# Exploring a nanobody interface with a cyanobacterial regulator

The target, a putative transcriptional regulator from Cyanobacteriota (possibly one domain of it): METKRDQPLTLAQLRERANFTQAQLAVTMGVSVSTVSDWENGKKEPRLKHFRLLMEFLGCTFEELCEAFDQVKRR

The starting nanobody: QVQLQESGGGSVQPGGSLTLSCAASGYTVDGKPSGWFRQAPGKENEGVAAILGSDDSTTYADSVKGRFTISRDNAKDTVYLRMNSLKPEDTAIYYCASVLYDPSRGHNYAYWGQGTQVTVSS

Here is the predicted structure of the unmutated complex.
């Protein structure tokens, strides 16, 4: 089985592939639209409870989320 | 084939009530995150209410808290939105969505219904 994976996706890319806008994802996460935007831009970090919800709604692994947030933390 | 069909929309006076239904076919709603969304003329499509797949917990937009209730009937594969104390600003096309794994895409995907109109006129 080929194991070379694609480039890590950003949170925005994970959301878009799951067919959500920021405004739609916000209500599913119980947060404001600006909070979703801040997560995607690295201005805020989600809490542990939000990781579970992101994995459930976006259908991604914990590893994929960690990689997505690591990308946006860089200056 | 995955399909969602909304029903229950209509016109109502302020303070009235409506219950929307989202009938699912081609999948089971049990365990699937689902939600209701709305789009008013000239506005962005926004989330209204969601119910999680893992534990049935619910979330609501601040503008509808205390007035709207989302629920799921697994035996009927139907998601509901009970709307009480309706206001003119609730006027919109309401869409339901469920999130499930899409084999052709290889990841989760939100599937959307075609929408049902709710009109609250004063």
């Amino acid at each position: 089985m080929e194991t070379k994976r694609d480039q890590p996706l950003t949170l925005a890319q994970l959301r878009e592939r799951a067919n959500f806008t920021q405004a739609q994802l916000a209500v599913t996460m119980g947060v404001s639209v600006s909070t979703v935007s801040d997560w995607e831009n690295g201005k805020k970090e989600p809490r542990l409870k939000h990781f579970r919800l992101l994995m459930e709604f976006l259908g991604c692994t914990f590893e994929e989320l960690c990689e997505a947030f690591d990308q946006v933390k860089r200056r | 084939q995955v399909q969602l069909q909304e029903s229950g929309g209509g016109s109502v006076q302020p303070g009235g009530s409506l219950t929307l239904s989202c009938a699912a076919s081609g999948y089971t709603v049990d365990g699937k995150p689902s939600g209701w969304f709305r789009q008013a003329p000239g506005k962005e499509n926004e989330g209204v209410a969601a119910i999680l797949g893992s534990d049935d917990s619910t979330t609501y937009a601040d503008s509808v808290k205390g007035r709207f209730t989302i629920s799921r009937d697994n035996a009927k594969d139907t998601v509901y939105l009970r709307m009480n104390s309706l206001k003119p600003e609730d006027t919109a096309i309401y869409y339901c969505a469920s999130v499930l794994y899409d084999p052709s895409r290889g990841h989760n995907y939100a599937y959307w219904g075609q929408g049902t109109q709710v009109t609250v006129s004063s």

The site is mostly helical. It includes the target's Arg17 and Ala18, loop residues Asn19 and Phe20, a stretch from Gln24 to Thr28, and Leu53, Glu56 and Phe57. The binder's CDR1 and CDR2 meet Glu56 and Phe57, its CDR3 runs along Arg17 to Phe20, and its framework touches Gln24. Residues are numbered sequentially along each chain, without an antibody scheme.

All structures and binding outcomes here are computed rather than measured. Each candidate is built on the best design so far, called the template.

## H107Y and Y109R

With H107Y and Y109R, predicted affinity increases over the starting design. In CDR3, Tyr107 packs against the target's Arg17, as histidine did. Tyr109 touched and hydrogen-bonded to the target's Asn19, whereas Arg109 lies along both Ala18 and Asn19 without that bond. Its long, flexible side chain may follow this surface better, though neither substitution can take the credit alone. Both enter the template.

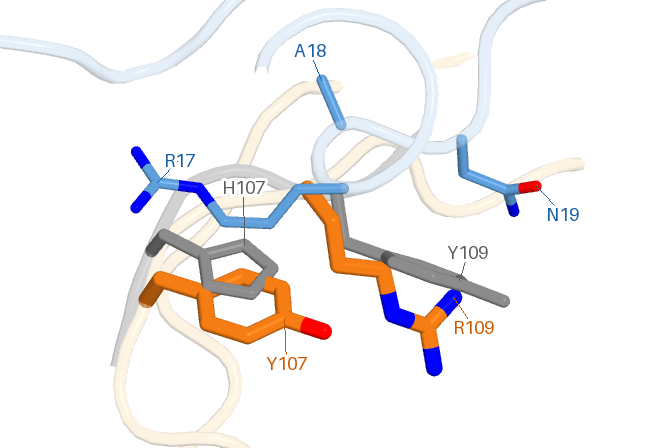
H107Y and Y109R beside the target's Arg17, Ala18 and Asn19, with old side chains in gray, new ones in orange and target residues in blue. Dashes in these pictures mark polar contacts in a single prediction; the text follows the consensus of the predictions, so the two can differ.

## L52F and Y107L

Applied to the template, L52F with Y107L strongly disfavors predicted binding. The binder's Leu52, in CDR2, sat against the target's Arg52, Leu53 and Glu56, and Tyr107 against Arg17. The candidate has no reliable placement, so crowding at 52 and the missing ring at 107 are only possible causes.

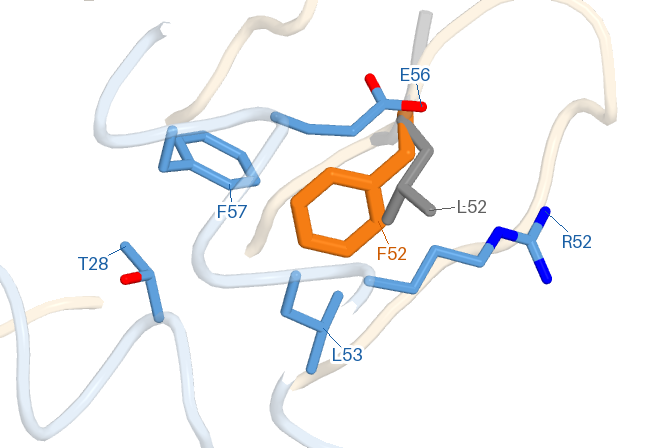
L52F, laid onto the template's pose, near the target's Arg52, Leu53, Glu56 and Phe57.

## P33E and Y107F

With P33E and Y107F, modelled binding drops sharply, and no dependable complex emerges. In CDR1, Pro33 rested on the target's Glu56 and Phe57. Glutamate would bring like charges together there, plausibly a greater disturbance than removing Tyr107's hydroxyl, but the pair leaves this unresolved.

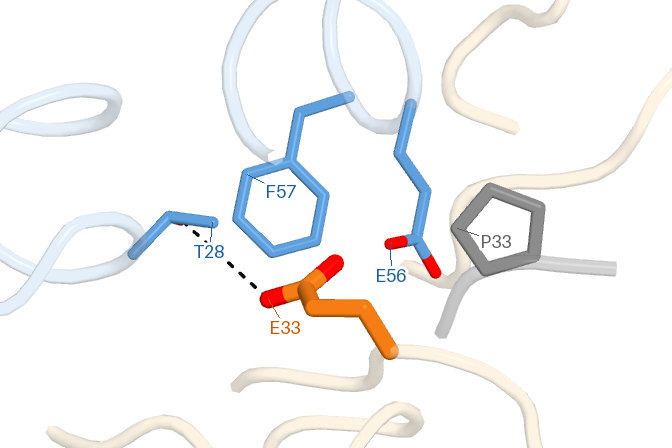
P33E near the target's Thr28, Glu56 and Phe57.

## S34T and R109Y

The variant carrying S34T and R109Y has much lower predicted affinity than the template. CDR1 position 34 only grazes the target's Phe57 with either residue. Tyr109 regains its hydrogen bond to Asn19 but gives up Ala18, and the binder's framework Phe37 loses the target's Phe20. A restored hydrogen bond need not improve the whole interface.

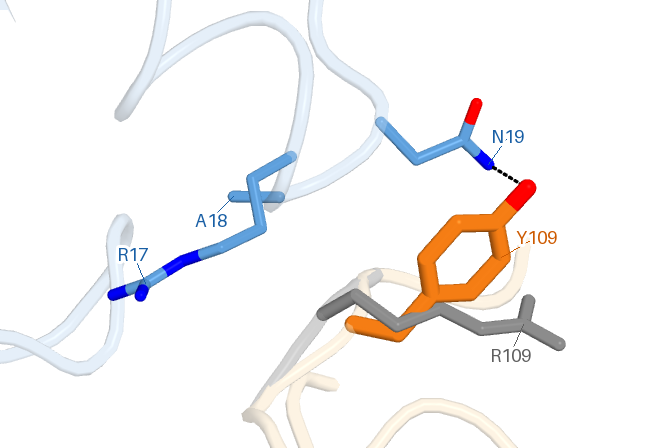
R109Y beside the target's Arg17, Ala18 and Asn19.

## S57A

The binder with S57A should bind less avidly than the template. Its CDR2 Ser57 just brushed the target's Arg52, and alanine makes no lasting contact. So faint a contact hardly explains the loss; the hydroxyl may help hold the loop's shape.

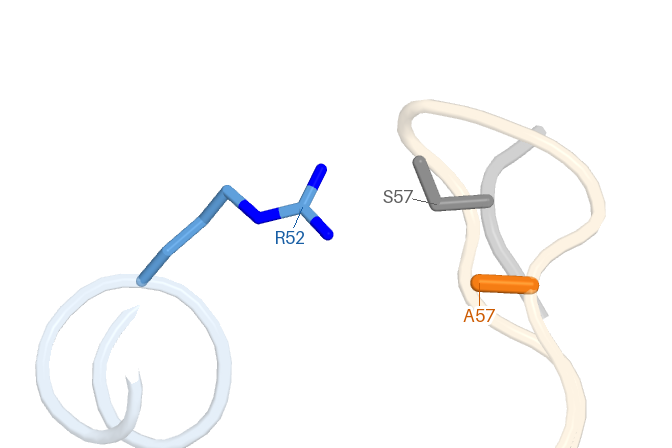
S57A near the target's Arg52.

## I51V and G53E

Predicted affinity falls steeply following I51V and G53E, both in CDR2, and the binder's position becomes uncertain. Ile51 was marginal to the target's Phe57, while Gly53 made a backbone hydrogen bond to Glu56. Glycine permits close approach and unusual backbone angles, which a side chain could compromise, although I51V may also contribute.

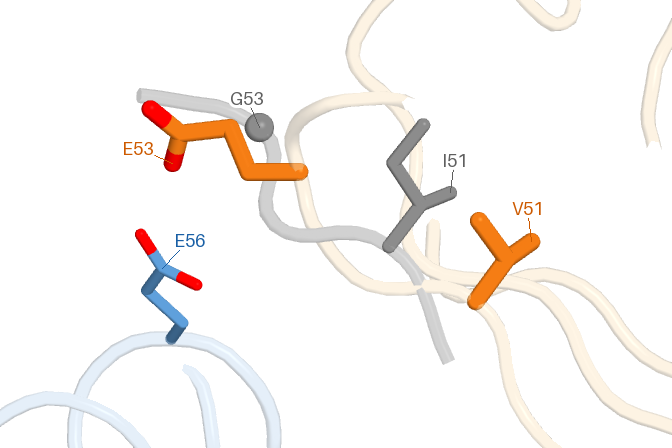
I51V and G53E, with the target's Glu56.

## S34N and D55N

Together, S34N and D55N heavily disfavor modelled binding, leaving no trustworthy pose. The binder's Ser34 scarcely reached the target's Phe57, but Asp55 in CDR2 formed a salt bridge with the target's Arg52. Asparagine has a similar shape without the charge, making D55N the likelier culprit.

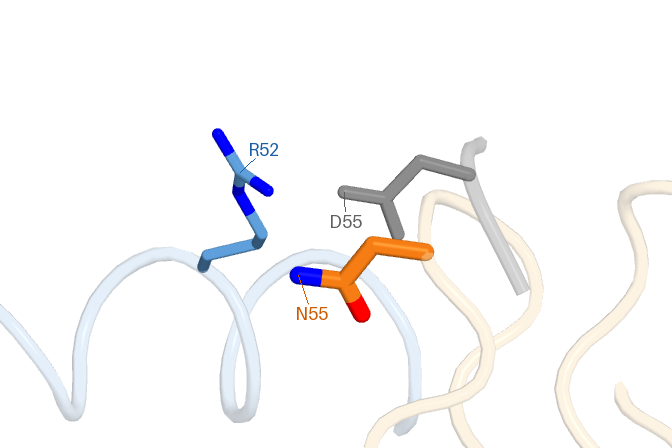
D55N beside the target's Arg52.

## S54R and R109Y

For S54R with R109Y, computed binding goes far down, and the complex cannot be placed reliably. The binder's Ser54, in CDR2, hydrogen-bonded to the target's Arg52 and Glu56. Arginine could crowd this spot and repel Arg52, but the candidate also gives up Arg109, which lay against Ala18 and Asn19.

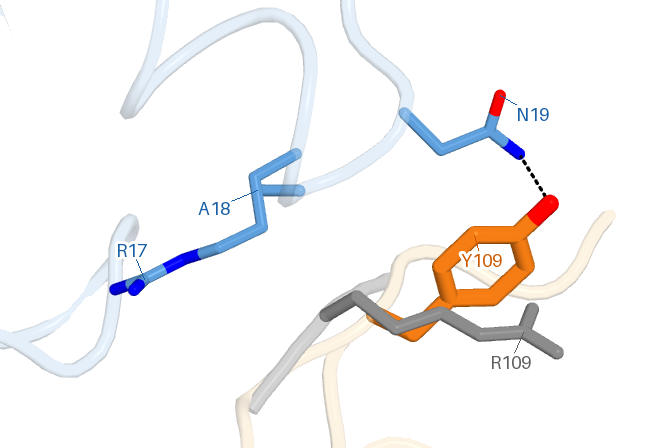
R109Y with the target's Arg17, Ala18 and Asn19.

## L52F and G53S

Against the template, the L52F and G53S variant shows far lower predicted affinity, with no settled pose. Both substitutions enlarge binder residues that sat against the target's Glu56, one by its side chain and one by its backbone. This part of CDR2 may have little spare room.

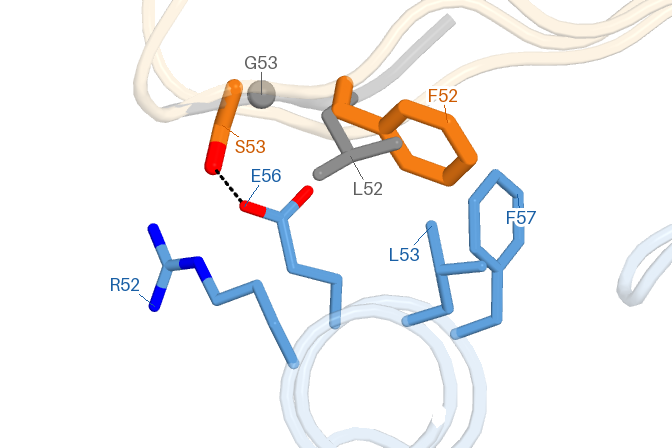
L52F and G53S near the target's Arg52, Leu53, Glu56 and Phe57.

## G53R and R109Q

A binder with G53R and R109Q should bind much less avidly than the template. Arginine at 53 might seem a natural partner for the target's Glu56, but no credible pose appears. Disturbing the backbone bond to Glu56, or the packing of 109 on Ala18 and Asn19, could each be responsible.

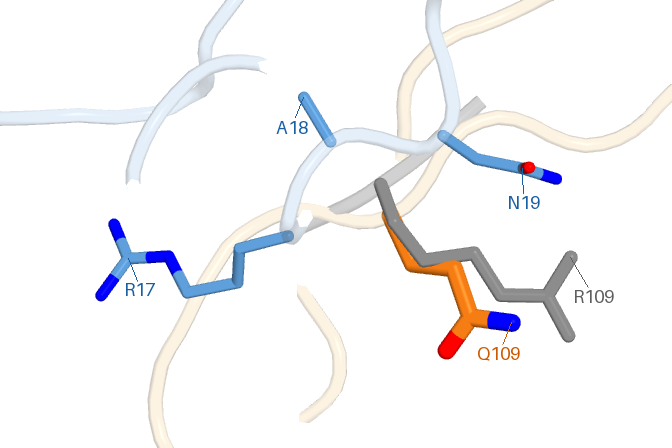
R109Q, laid onto the template's pose, beside the target's Arg17, Ala18 and Asn19.

## S54Q and R109Y

Modelled affinity decreases greatly following S54Q and R109Y. Gln54 keeps none of serine's bonds to the target's Arg52 and Glu56, suggesting that polarity is not enough at this length. Tyr109 again bonds to Asn19 and leaves Ala18. Elsewhere, the binder's Phe37 loses Phe20, and its Ala50 loses Thr28 and Phe57.

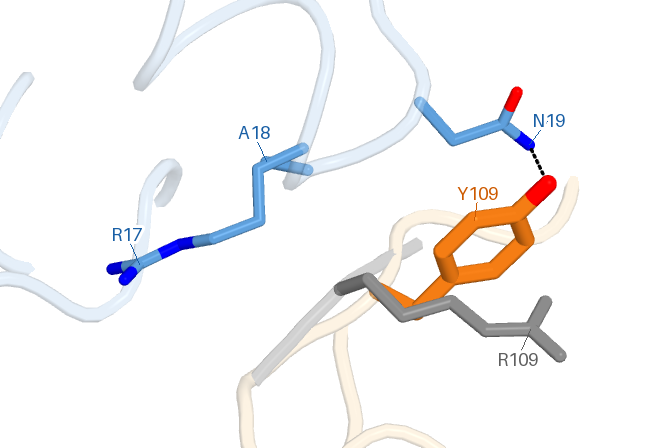
R109Y next to the target's Arg17, Ala18 and Asn19.

## R109Q

Applied alone, R109Q strongly disfavors predicted binding. The binder's Arg109 lay along the target's Ala18 and Asn19, and glutamine yields no convincing complex. A shorter, neutral polar side chain apparently cannot stand in. This substitution could by itself account for the loss seen alongside G53R.

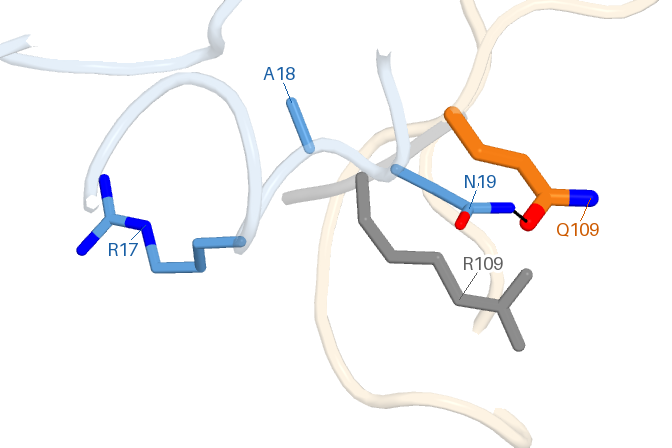
R109Q near the target's Arg17, Ala18 and Asn19.

## G53S and Y107H

With G53S and Y107H, expected binding drops a long way, and the pose is unresolved. The substitutions affect the binder's backbone bond to the target's Glu56 and its packing on Arg17. Histidine sat against Arg17 in the starting design, which casts more suspicion on serine without isolating it.

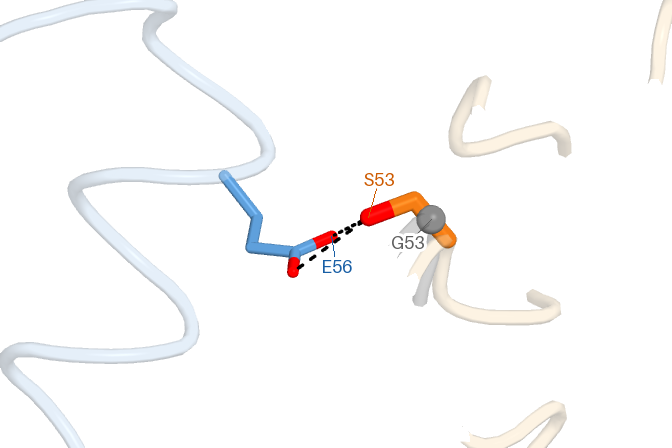
G53S beside the target's Glu56.

## R109L

The R109L variant has much lower predicted affinity than the template. The binder's Leu109 still packs on the target's Ala18 and Asn19, so the contacts do not explain the loss. Taken with glutamine, this suggests that arginine's reach, charge or guanidinium group matters beyond simple packing.

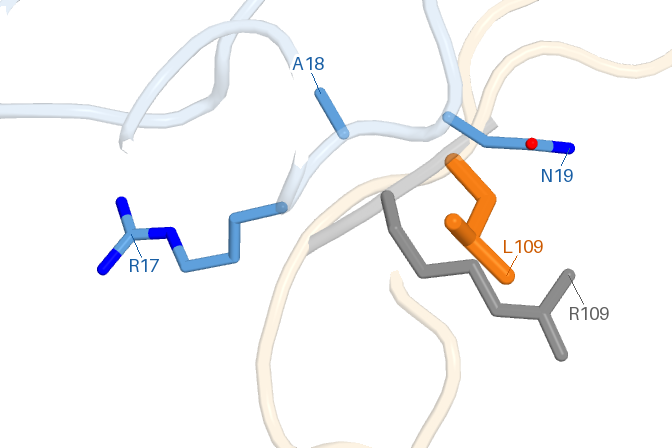
R109L beside the target's Arg17, Ala18 and Asn19.

## A50L

The binder with A50L should bind more avidly than the template. In CDR2, Ala50 touched the target's Thr28 and Phe57. Leucine keeps only Phe57, whose ring suits a larger hydrophobic partner.

The interface also shifts. The binder's Phe37 trades Phe20 and Gln24 for Val27, and its Val99 leaves Phe20. Its Arg109 gains hydrogen bonds to Asn19 and the backbone of Arg17. The benefit may therefore come from reseating the binder as well as from local packing. A50L joins the template.

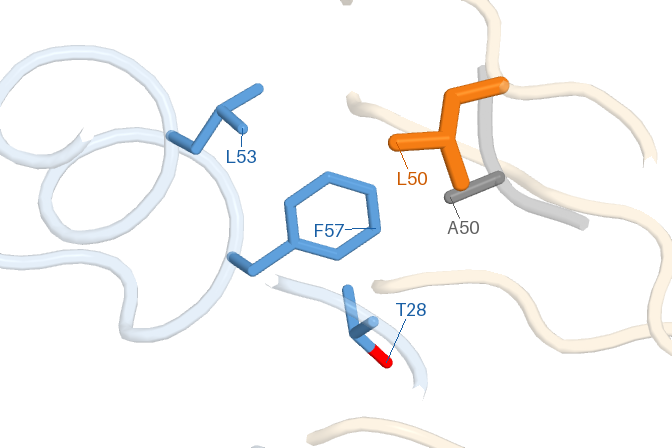
A50L near the target's Thr28, Leu53 and Phe57.

## G53F and Y107I

On this new template, G53F with Y107I decreases predicted affinity sharply. The binder's Phe53 loses glycine's backbone hydrogen bond and only skims the target's Glu56, while Ile107 still packs on Arg17. The visible damage is at 53, though losing the ring at 107 may matter too.

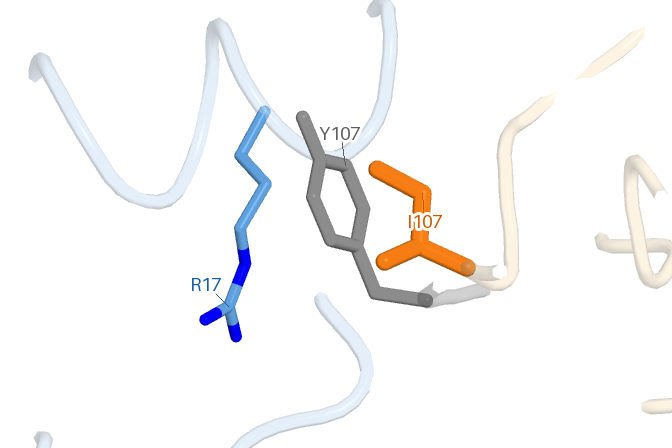
Y107I beside the target's Arg17.

## The resulting design

The best design overall carries A50L, H107Y and Y109R: QVQLQESGGGSVQPGGSLTLSCAASGYTVDGKPSGWFRQAPGKENEGVALILGSDDSTTYADSVKGRFTISRDNAKDTVYLRMNSLKPEDTAIYYCASVLYDPSRGYNRAYWGQGTQVTVSS

It is predicted to bind far better than the starting nanobody, with moderate confidence in the modelled interface.

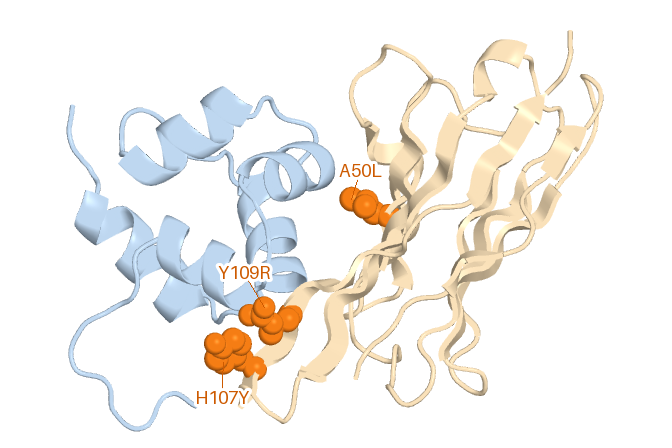
The whole final complex, with the target in pale blue, the binder in pale orange and side chains that differ from the start as orange spheres.

## What this target wants from a binder

The predictions favor hydrophobic cover for the target's Phe57, supplied by the binder's Pro33, Leu50 and Val99, with leucine preferred over alanine at 50. Around the target's Arg52 and Glu56, they favor a compact CDR2: Leu52 for packing, Gly53 for a close backbone bond, Ser54 for short hydrogen bonds and Asp55 for a salt bridge. The binder's Ser57 is worth keeping despite its peripheral position.

Along the target's Arg17 to Phe20, they favor arginine at binder position 109, flanked by Tyr107 against Arg17 and Ala110 making backbone bonds to Ala18 and Asn19. Framework residues Phe37, Asn45 and Trp112 cover the target's Gln24, Val27 and Thr28.

The clearest things to avoid are glutamine or leucine at 109 and alanine at 57, each unfavorable alone in the predictions. Larger side chains at binder positions 52 to 54, an acid at 33, loss of the charge at 55 and replacement of Tyr107 also look risky, but that evidence comes only from paired substitutions.